Side-chain changes in a nanobody against Immunity protein 8

The site on Immunity protein 8, from Bacillaceae, posed a problem of mixed chemistry. Its β-strands carried hydrophobic side chains interspersed with acidic ones, so a binder had to cover nonpolar surface while leaving nearby carboxylates either hydrated or paired. All structures and outcomes here came from computed models of the complex, and none was measured.

Target sequence: MIIPKLYDLFILEEEWGKYEKDFKVTVEAFIGSNGKEEHEEVFTFYVVSPTYLDVVTAKSSVEVGRGLIIMKDFNIGVVETQITRLLPHCSGDTWEKVSMLLNRYGYGEYEKHPFL

Starting nanobody sequence: QVQLVESGGGSVQAGGSLRLSCAASGRIDGLKLMAWFRQAPGKERENVAVIFIKYDYAYYAESVKGRFTISRDNAKNTVYLQMNSLKPEDTAVYYCAARVNRGKSITSPRDYDYWGQGTQVTVSS

Co-folded model of the target and the binder:
Amino acid sequence: MIIPKLYDLFILEEEWGKYEKDFKVTVEAFIGSNGKEEHEEVFTFYVVSPTYLDVVTAKSSVEVGRGLIIMKDFNIGVVETQITRLLPHCSGDTWEKVSMLLNRYGYGEYEKHPFL
Amino acid sequence: QVQLVESGGGSVQAGGSLRLSCAASGRIDGLKLMAWFRQAPGKERENVAVIFIKYDYAYYAESVKGRFTISRDNAKNTVYLQMNSLKPEDTAVYYCAARVNRGKSITSPRDYDYWGQGTQVTVSS
């Protein structure tokens, strides 16, 4: 049984509106098997505010919300904690199974992205 | 405390290849990221590629994905940028950069602590 572990979290990009309530922060999470020293796969998550979602859906009318971490005020420590709490729910017998479960919540580097 | 020295720049025709090198020296044990940025005349400095020191993992700007490869020689503390299928739009001064923290965007030049002096790459049509 592999229980995924968060090794590191990096901010890839930041988009901020006029006020700090409007943000989209793209993060990359280095995740691997508990008990190993190196990560197995990098997962992308999009940390967005409700204000950001209001702005985007005002233009598009609808968005499909995969890979979203929604929070009112951006805090990287809170993002790290939330991802860490998610990981036990993505356990499996192989890394391929763990990766498949994690892809429900973020975008894994080995998954073929539809918008490449 | 960290010195970065680029080399390998030059002129090449469209479709050609160049390999840039960036040697890091000084107090390098705290580095977390090394990156290549470029700046064309009249444009802002933009990220080309980032390599994660601990993970040997790479990020690429969309405009160079599939054409450029960033790599690292762990023994020499040297980062390379292999540039293939070069286009005139790739003409720029290329800068090596490094940082010790993880707190901000990996693509933002304002968040990199150390910079080389740059090497010119010119791609003629």

Residues were numbered sequentially along each chain, without an antibody numbering scheme. Each variant was built on and compared with the baseline, the best design up to that point. Initially, the nanobody's CDR1 touched target F10 through L33, its CDR2 laid aromatic rings around target F30, and its CDR3 ran along target F10, I11 and L12.

Variant 1 combined Y57→F in CDR2 with I106→F in CDR3, and predicted binding was weaker. Y57 had rested against target E28, F30, V42 and E109, while I106 lay on target F10 and L12 and shared a backbone hydrogen bond with I11. The variant could not be placed reliably. Removing a hydroxyl near acids or crowding the strand with a ring might each have been responsible.

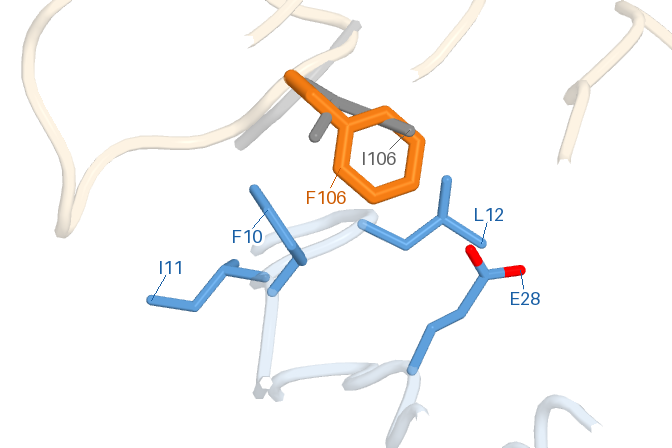
I106→F overlaid on the earlier pose near target F10, I11, L12 and E28, with the old side chain gray, the new one orange and target residues blue. In every panel, a dashed line is a polar contact in that particular model; some don't hold up in repeat predictions, and the text doesn't count them.

Y55→R in CDR2 left predicted binding about the same. The tyrosine had contacted target Y7, D8, F30 and H39, hydrogen-bonding to D8. In a shifted pose, arginine lay against target F30 and E40, bonded to the E40 backbone and formed a salt bridge with E109. Nanobody K32 reached target F10 and replaced R102 as the salt-bridge partner of target D8. Gains and losses apparently balanced, and the baseline stayed.

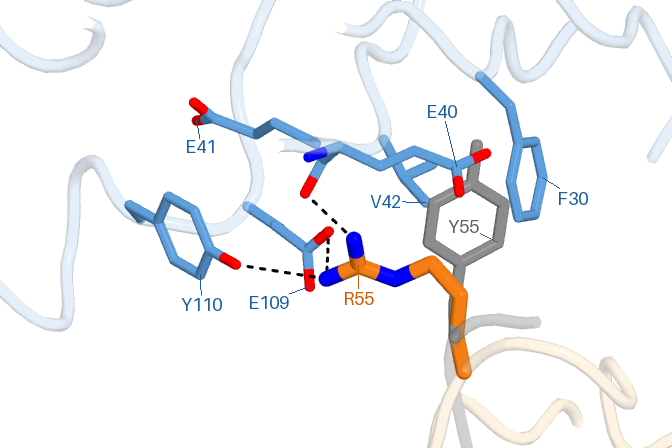
Y55→R near target F30, E40 and E109, with the old binder overlaid on the new pose.

Variant 3, with F52→P in CDR2 and I106→S in CDR3, was a poorer predicted binder. F52 had spanned target F10 and F30, and I106 had covered F10 and L12. No dependable pose emerged. Both changes removed hydrophobic bulk, and proline could also have distorted the backbone.

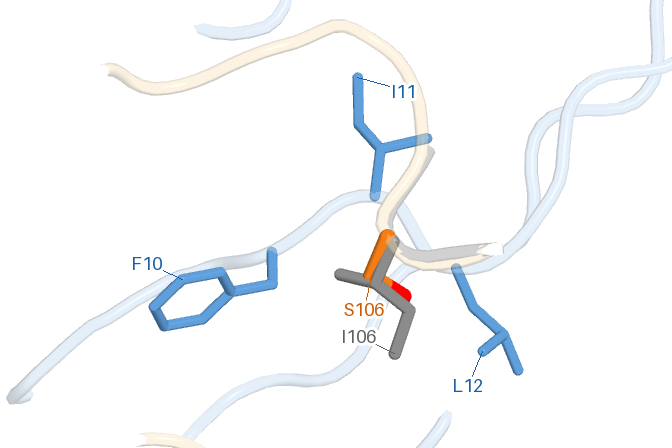
I106→S overlaid on the earlier pose beside target F10, I11 and L12.

K54→Y in CDR2 gave a predicted loss. The lysine had made no persistent contact with the target, and the variant's placement was uncertain, so contacts did not explain the result. Losing a positive charge near an acidic surface was one possibility.

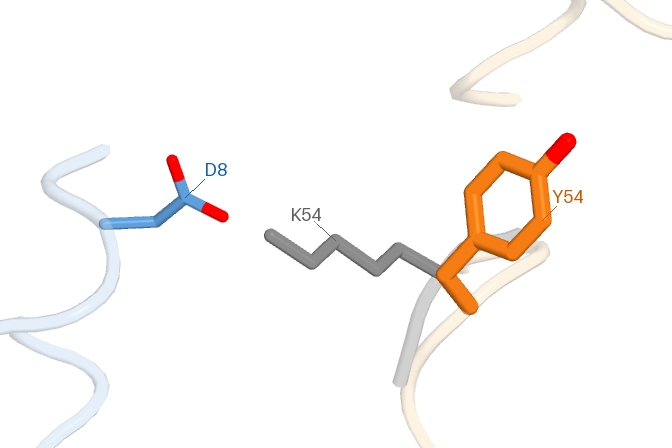
K54→Y, with target D8.

The CDR2 pair Y55→V and Y59→L was inferior by the score. Y55 had hydrogen-bonded to target D8 and leaned on F30, and Y59 had touched target L12. The model found no convincing arrangement. Both replacements were shorter and unable to form side-chain hydrogen bonds, but their effects could not be separated.

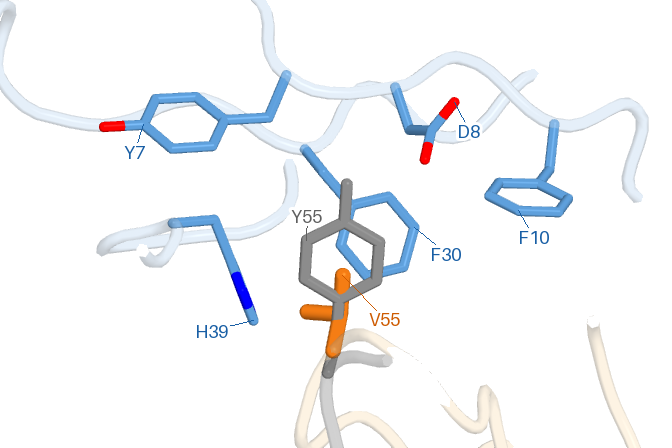
Y55→V overlaid on the earlier pose among target Y7, D8, F30 and H39.

With S105→N in CDR3, predicted binding was stronger. Serine had hydrogen-bonded to the backbone of target L12, whereas asparagine lay against target I11. The longer, still neutral side chain may have fitted the strand better, although the contacts alone did not settle this. The variant became the baseline.

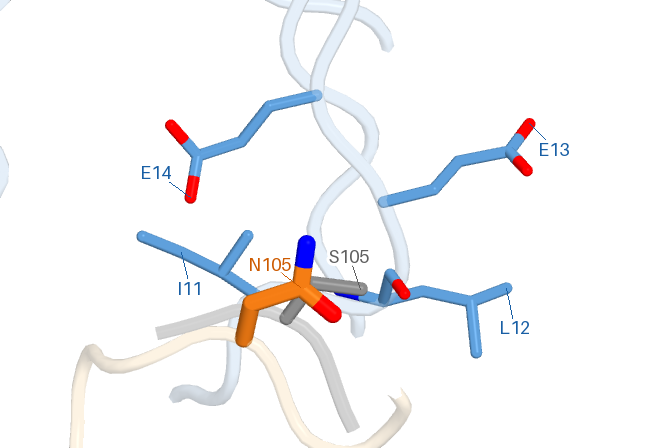
S105→N beside target I11, L12, E13 and E14.

Variant 7 carried G103→F and I106→T, both in CDR3, and was predicted to bind more weakly. G103 had only grazed target L9, F10, I11 and I76, and the variant lacked a trustworthy pose. A ring may not have fitted where glycine approached the strand, or the polar threonine may have covered target F10 and L12 less well than isoleucine.

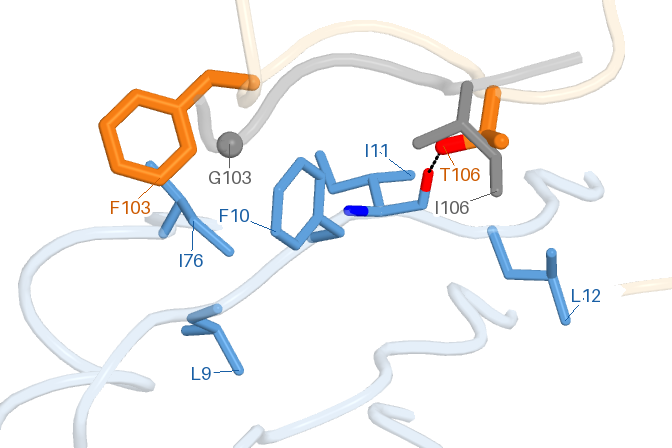
G103→F and I106→T near target L9, F10, I11, L12 and I76.

R102→S in CDR3 produced a better predicted binder. Arginine had formed salt bridges with target D8 and E80 and touched F10, while serine made no lasting contact, so the contacts did not account for the gain. Exposed salt bridges can barely repay the cost of desolvating and ordering a long side chain, and a small residue may have let the loop settle. The change was carried forward.

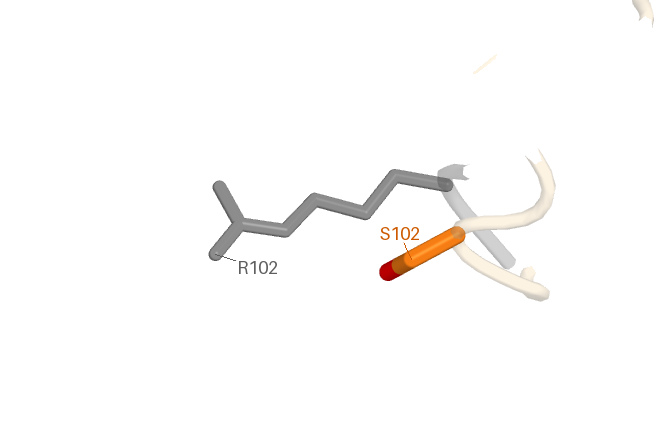
R102→S, with the old binder overlaid on the new pose and no target residue near enough to draw.

Predicted binding weakened with Y59→M in CDR2. Methionine touched target L12 just as tyrosine had. Keeping that partner was evidently not enough, perhaps because a rigid, hydroxyl-bearing ring suited the position better than a flexible chain.

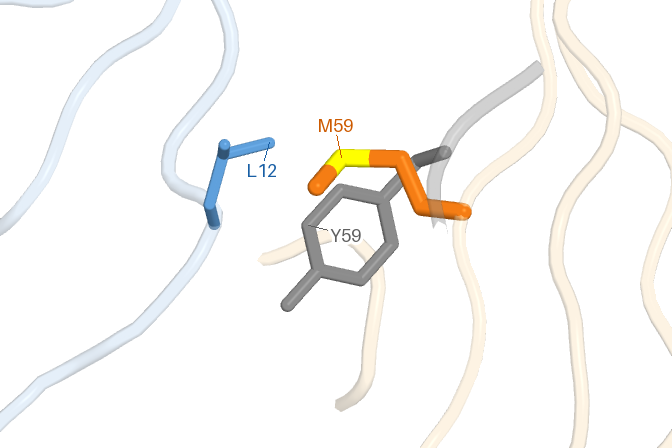
Y59→M beside target L12.

Y57→N in CDR2 caused a large predicted loss. In the current baseline, Y57 hydrogen-bonded to target E28 and covered F30 and V42. The asparagine variant had no reliable placement. Its amide could donate hydrogen bonds, but was probably too short to serve both the acid and the hydrophobic patch.

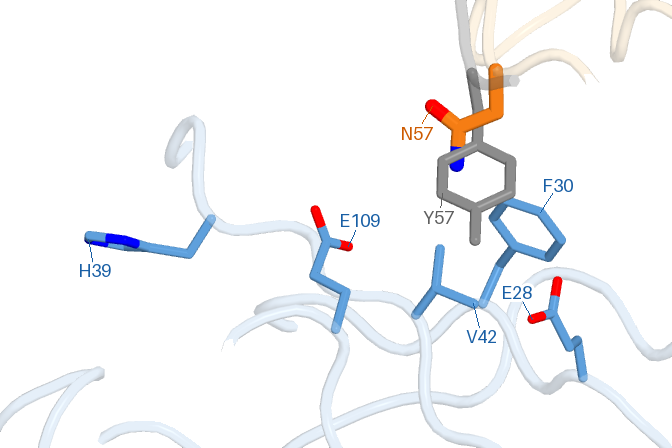
Y57→N near target E28, F30, V42 and E109.

Variant 11 paired F52→M in CDR2 with N105→D in CDR3 and was a poorer predicted binder. F52 had contacted target F10 and F30, and N105 by now hydrogen-bonded to target E14 as well as touching I11. The pose was unresolved. Aspartate would have set a negative charge beside E14, a plausible penalty, although the methionine could also have contributed.

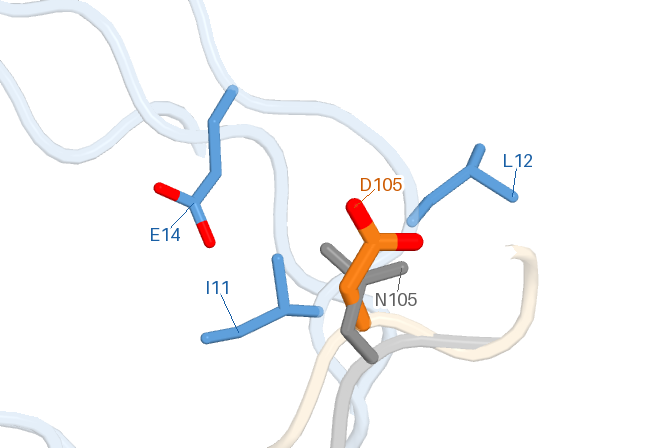
N105→D beside target I11, L12 and E14.

The Y57→A variant was predicted to bind far more weakly, and no credible complex was obtained. A methyl group could neither hydrogen-bond to target E28 nor be expected to cover F30 and V42. Together with the asparagine result, this suggested that the position needed reach.

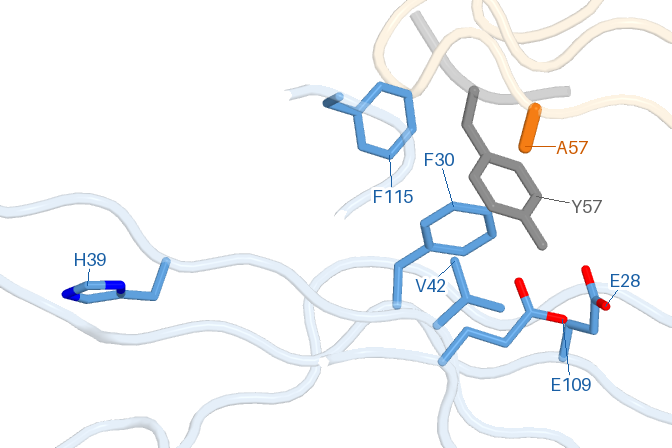
Y57→A near target E28, F30, V42 and E109.

Y59→V in CDR2 together with N105→K in CDR3 was inferior by the score. Valine still touched target L12. Lysine kept the contact with target I11 and turned the hydrogen bond to E14 into a salt bridge, while nanobody T107 lost its bond to the target L12 backbone. The new ion pair did not rescue the combination, though the loss of Y59 could have masked a benefit.

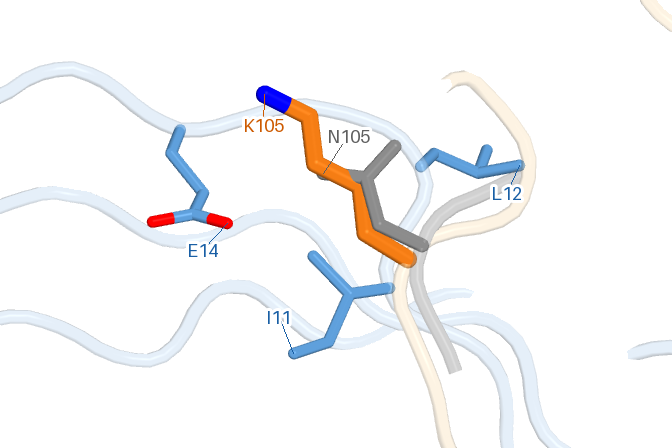
N105→K beside target I11, L12 and E14.

Y55→H made no appreciable difference to predicted binding. Histidine retained tyrosine's hydrogen bond to target D8 and contact with F30, and exchanged target H39 for E40, to which it also hydrogen-bonded. Nanobody K32 gained contact with target F10, but T107 lost its bond to target L12. Another hydrogen-bond donor thus seemed tolerated here, and the baseline was kept.

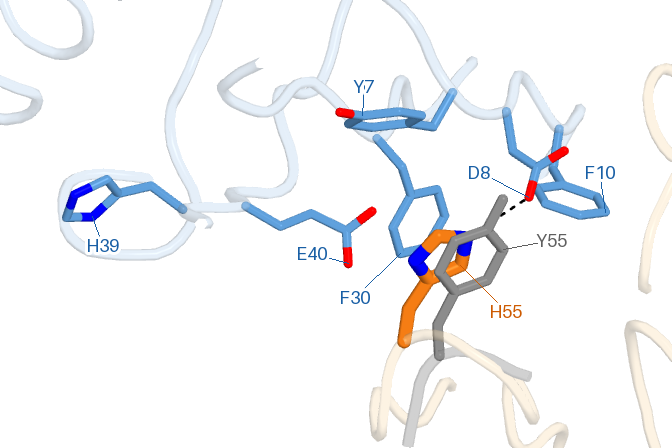
Y55→H among target D8, F30, H39 and E40.

Variant 15 combined Y57→R in CDR2 with K104→I in CDR3, for a large predicted gain. Arginine covered target F30 and V42 as tyrosine had, and replaced the hydrogen bond to E28 with salt bridges to E28 and E109. Isoleucine preserved lysine's backbone hydrogen bond with target I11 but packed against F10 instead of I11. Nanobody S102 gained a hydrogen bond to target D8, while T107 lost its bond to target L12. Both changes matched their surroundings, charge against acids and hydrocarbon against a ring, and neither could be credited alone. Both entered the baseline.

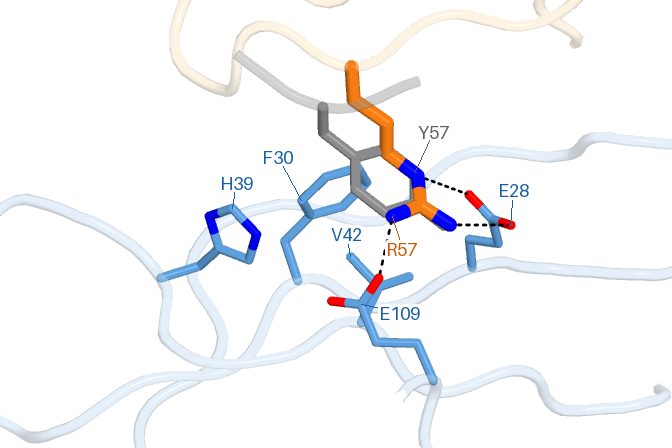
Y57→R near target E28, F30, V42 and E109.

With F52→M and Y55→R in CDR2, the nanobody was predicted to bind more tightly. Methionine maintained phenylalanine's contacts with target F10 and F30. Arginine stayed on target F30 and formed salt bridges with D8 and E40, where tyrosine had hydrogen-bonded to D8. Nanobody Y59 also gained packing and a hydrogen bond with target E28. Y55→R alone had been neutral on the starting design, so the benefit may have depended on the methionine or on the intervening changes. Both were retained.

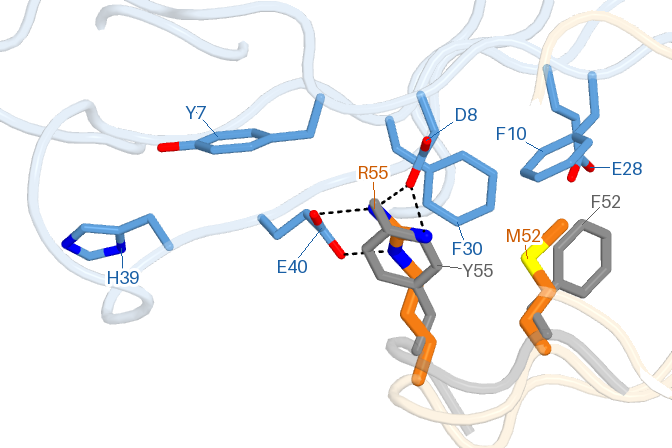
F52→M and Y55→R near target D8, F10, F30 and E40.

This variant was the best overall, carrying F52→M, Y55→R, Y57→R, R102→S, K104→I and S105→N. Its predicted binding was far stronger than that of the starting design, and its interface was modelled with confidence.

Final nanobody sequence: QVQLVESGGGSVQAGGSLRLSCAASGRIDGLKLMAWFRQAPGKERENVAVIMIKRDRAYYAESVKGRFTISRDNAKNTVYLQMNSLKPEDTAVYYCAARVNSGINITSPRDYDYWGQGTQVTVSS

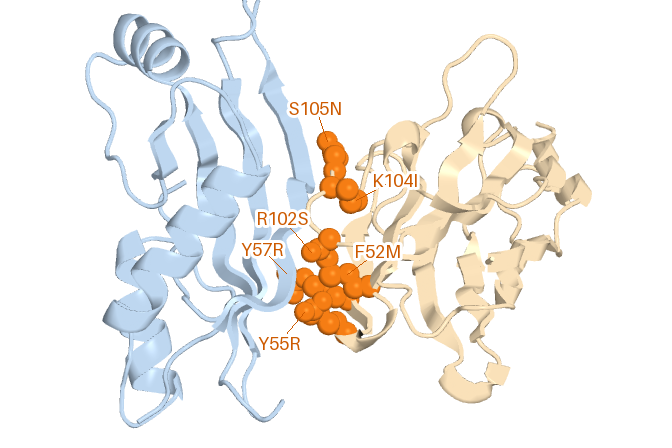
The final complex, with the target pale blue, the nanobody pale orange and side chains differing from the start as orange spheres.

The predictions favored hydrophobic cover for target F10, F30 and L12, supplied by nanobody L33, M52, Y59, I104 and I106, with CDR3 positions 103, 104 and 106 hydrogen-bonded backbone to backbone with target L9 and I11. Around this core they favored long cationic side chains: nanobody K32 and R55 at target D8, R55 at E40, and R57 at E28 and E109, with both arginines also lying across F30. Neutral polar residues suited nanobody positions 102 and 105, small at the former and an amide at the latter.

The predictions disfavored short side chains at nanobody position 57 most strongly, and also K54→Y and Y59→M. Replacing G103 or I106, or putting an acid at 105, lost ground only in combinations and so remained less certain liabilities. Positive charge was not favored everywhere, as R102→S showed. It appeared most useful where one side chain could both reach a carboxylate and cover hydrophobic surface.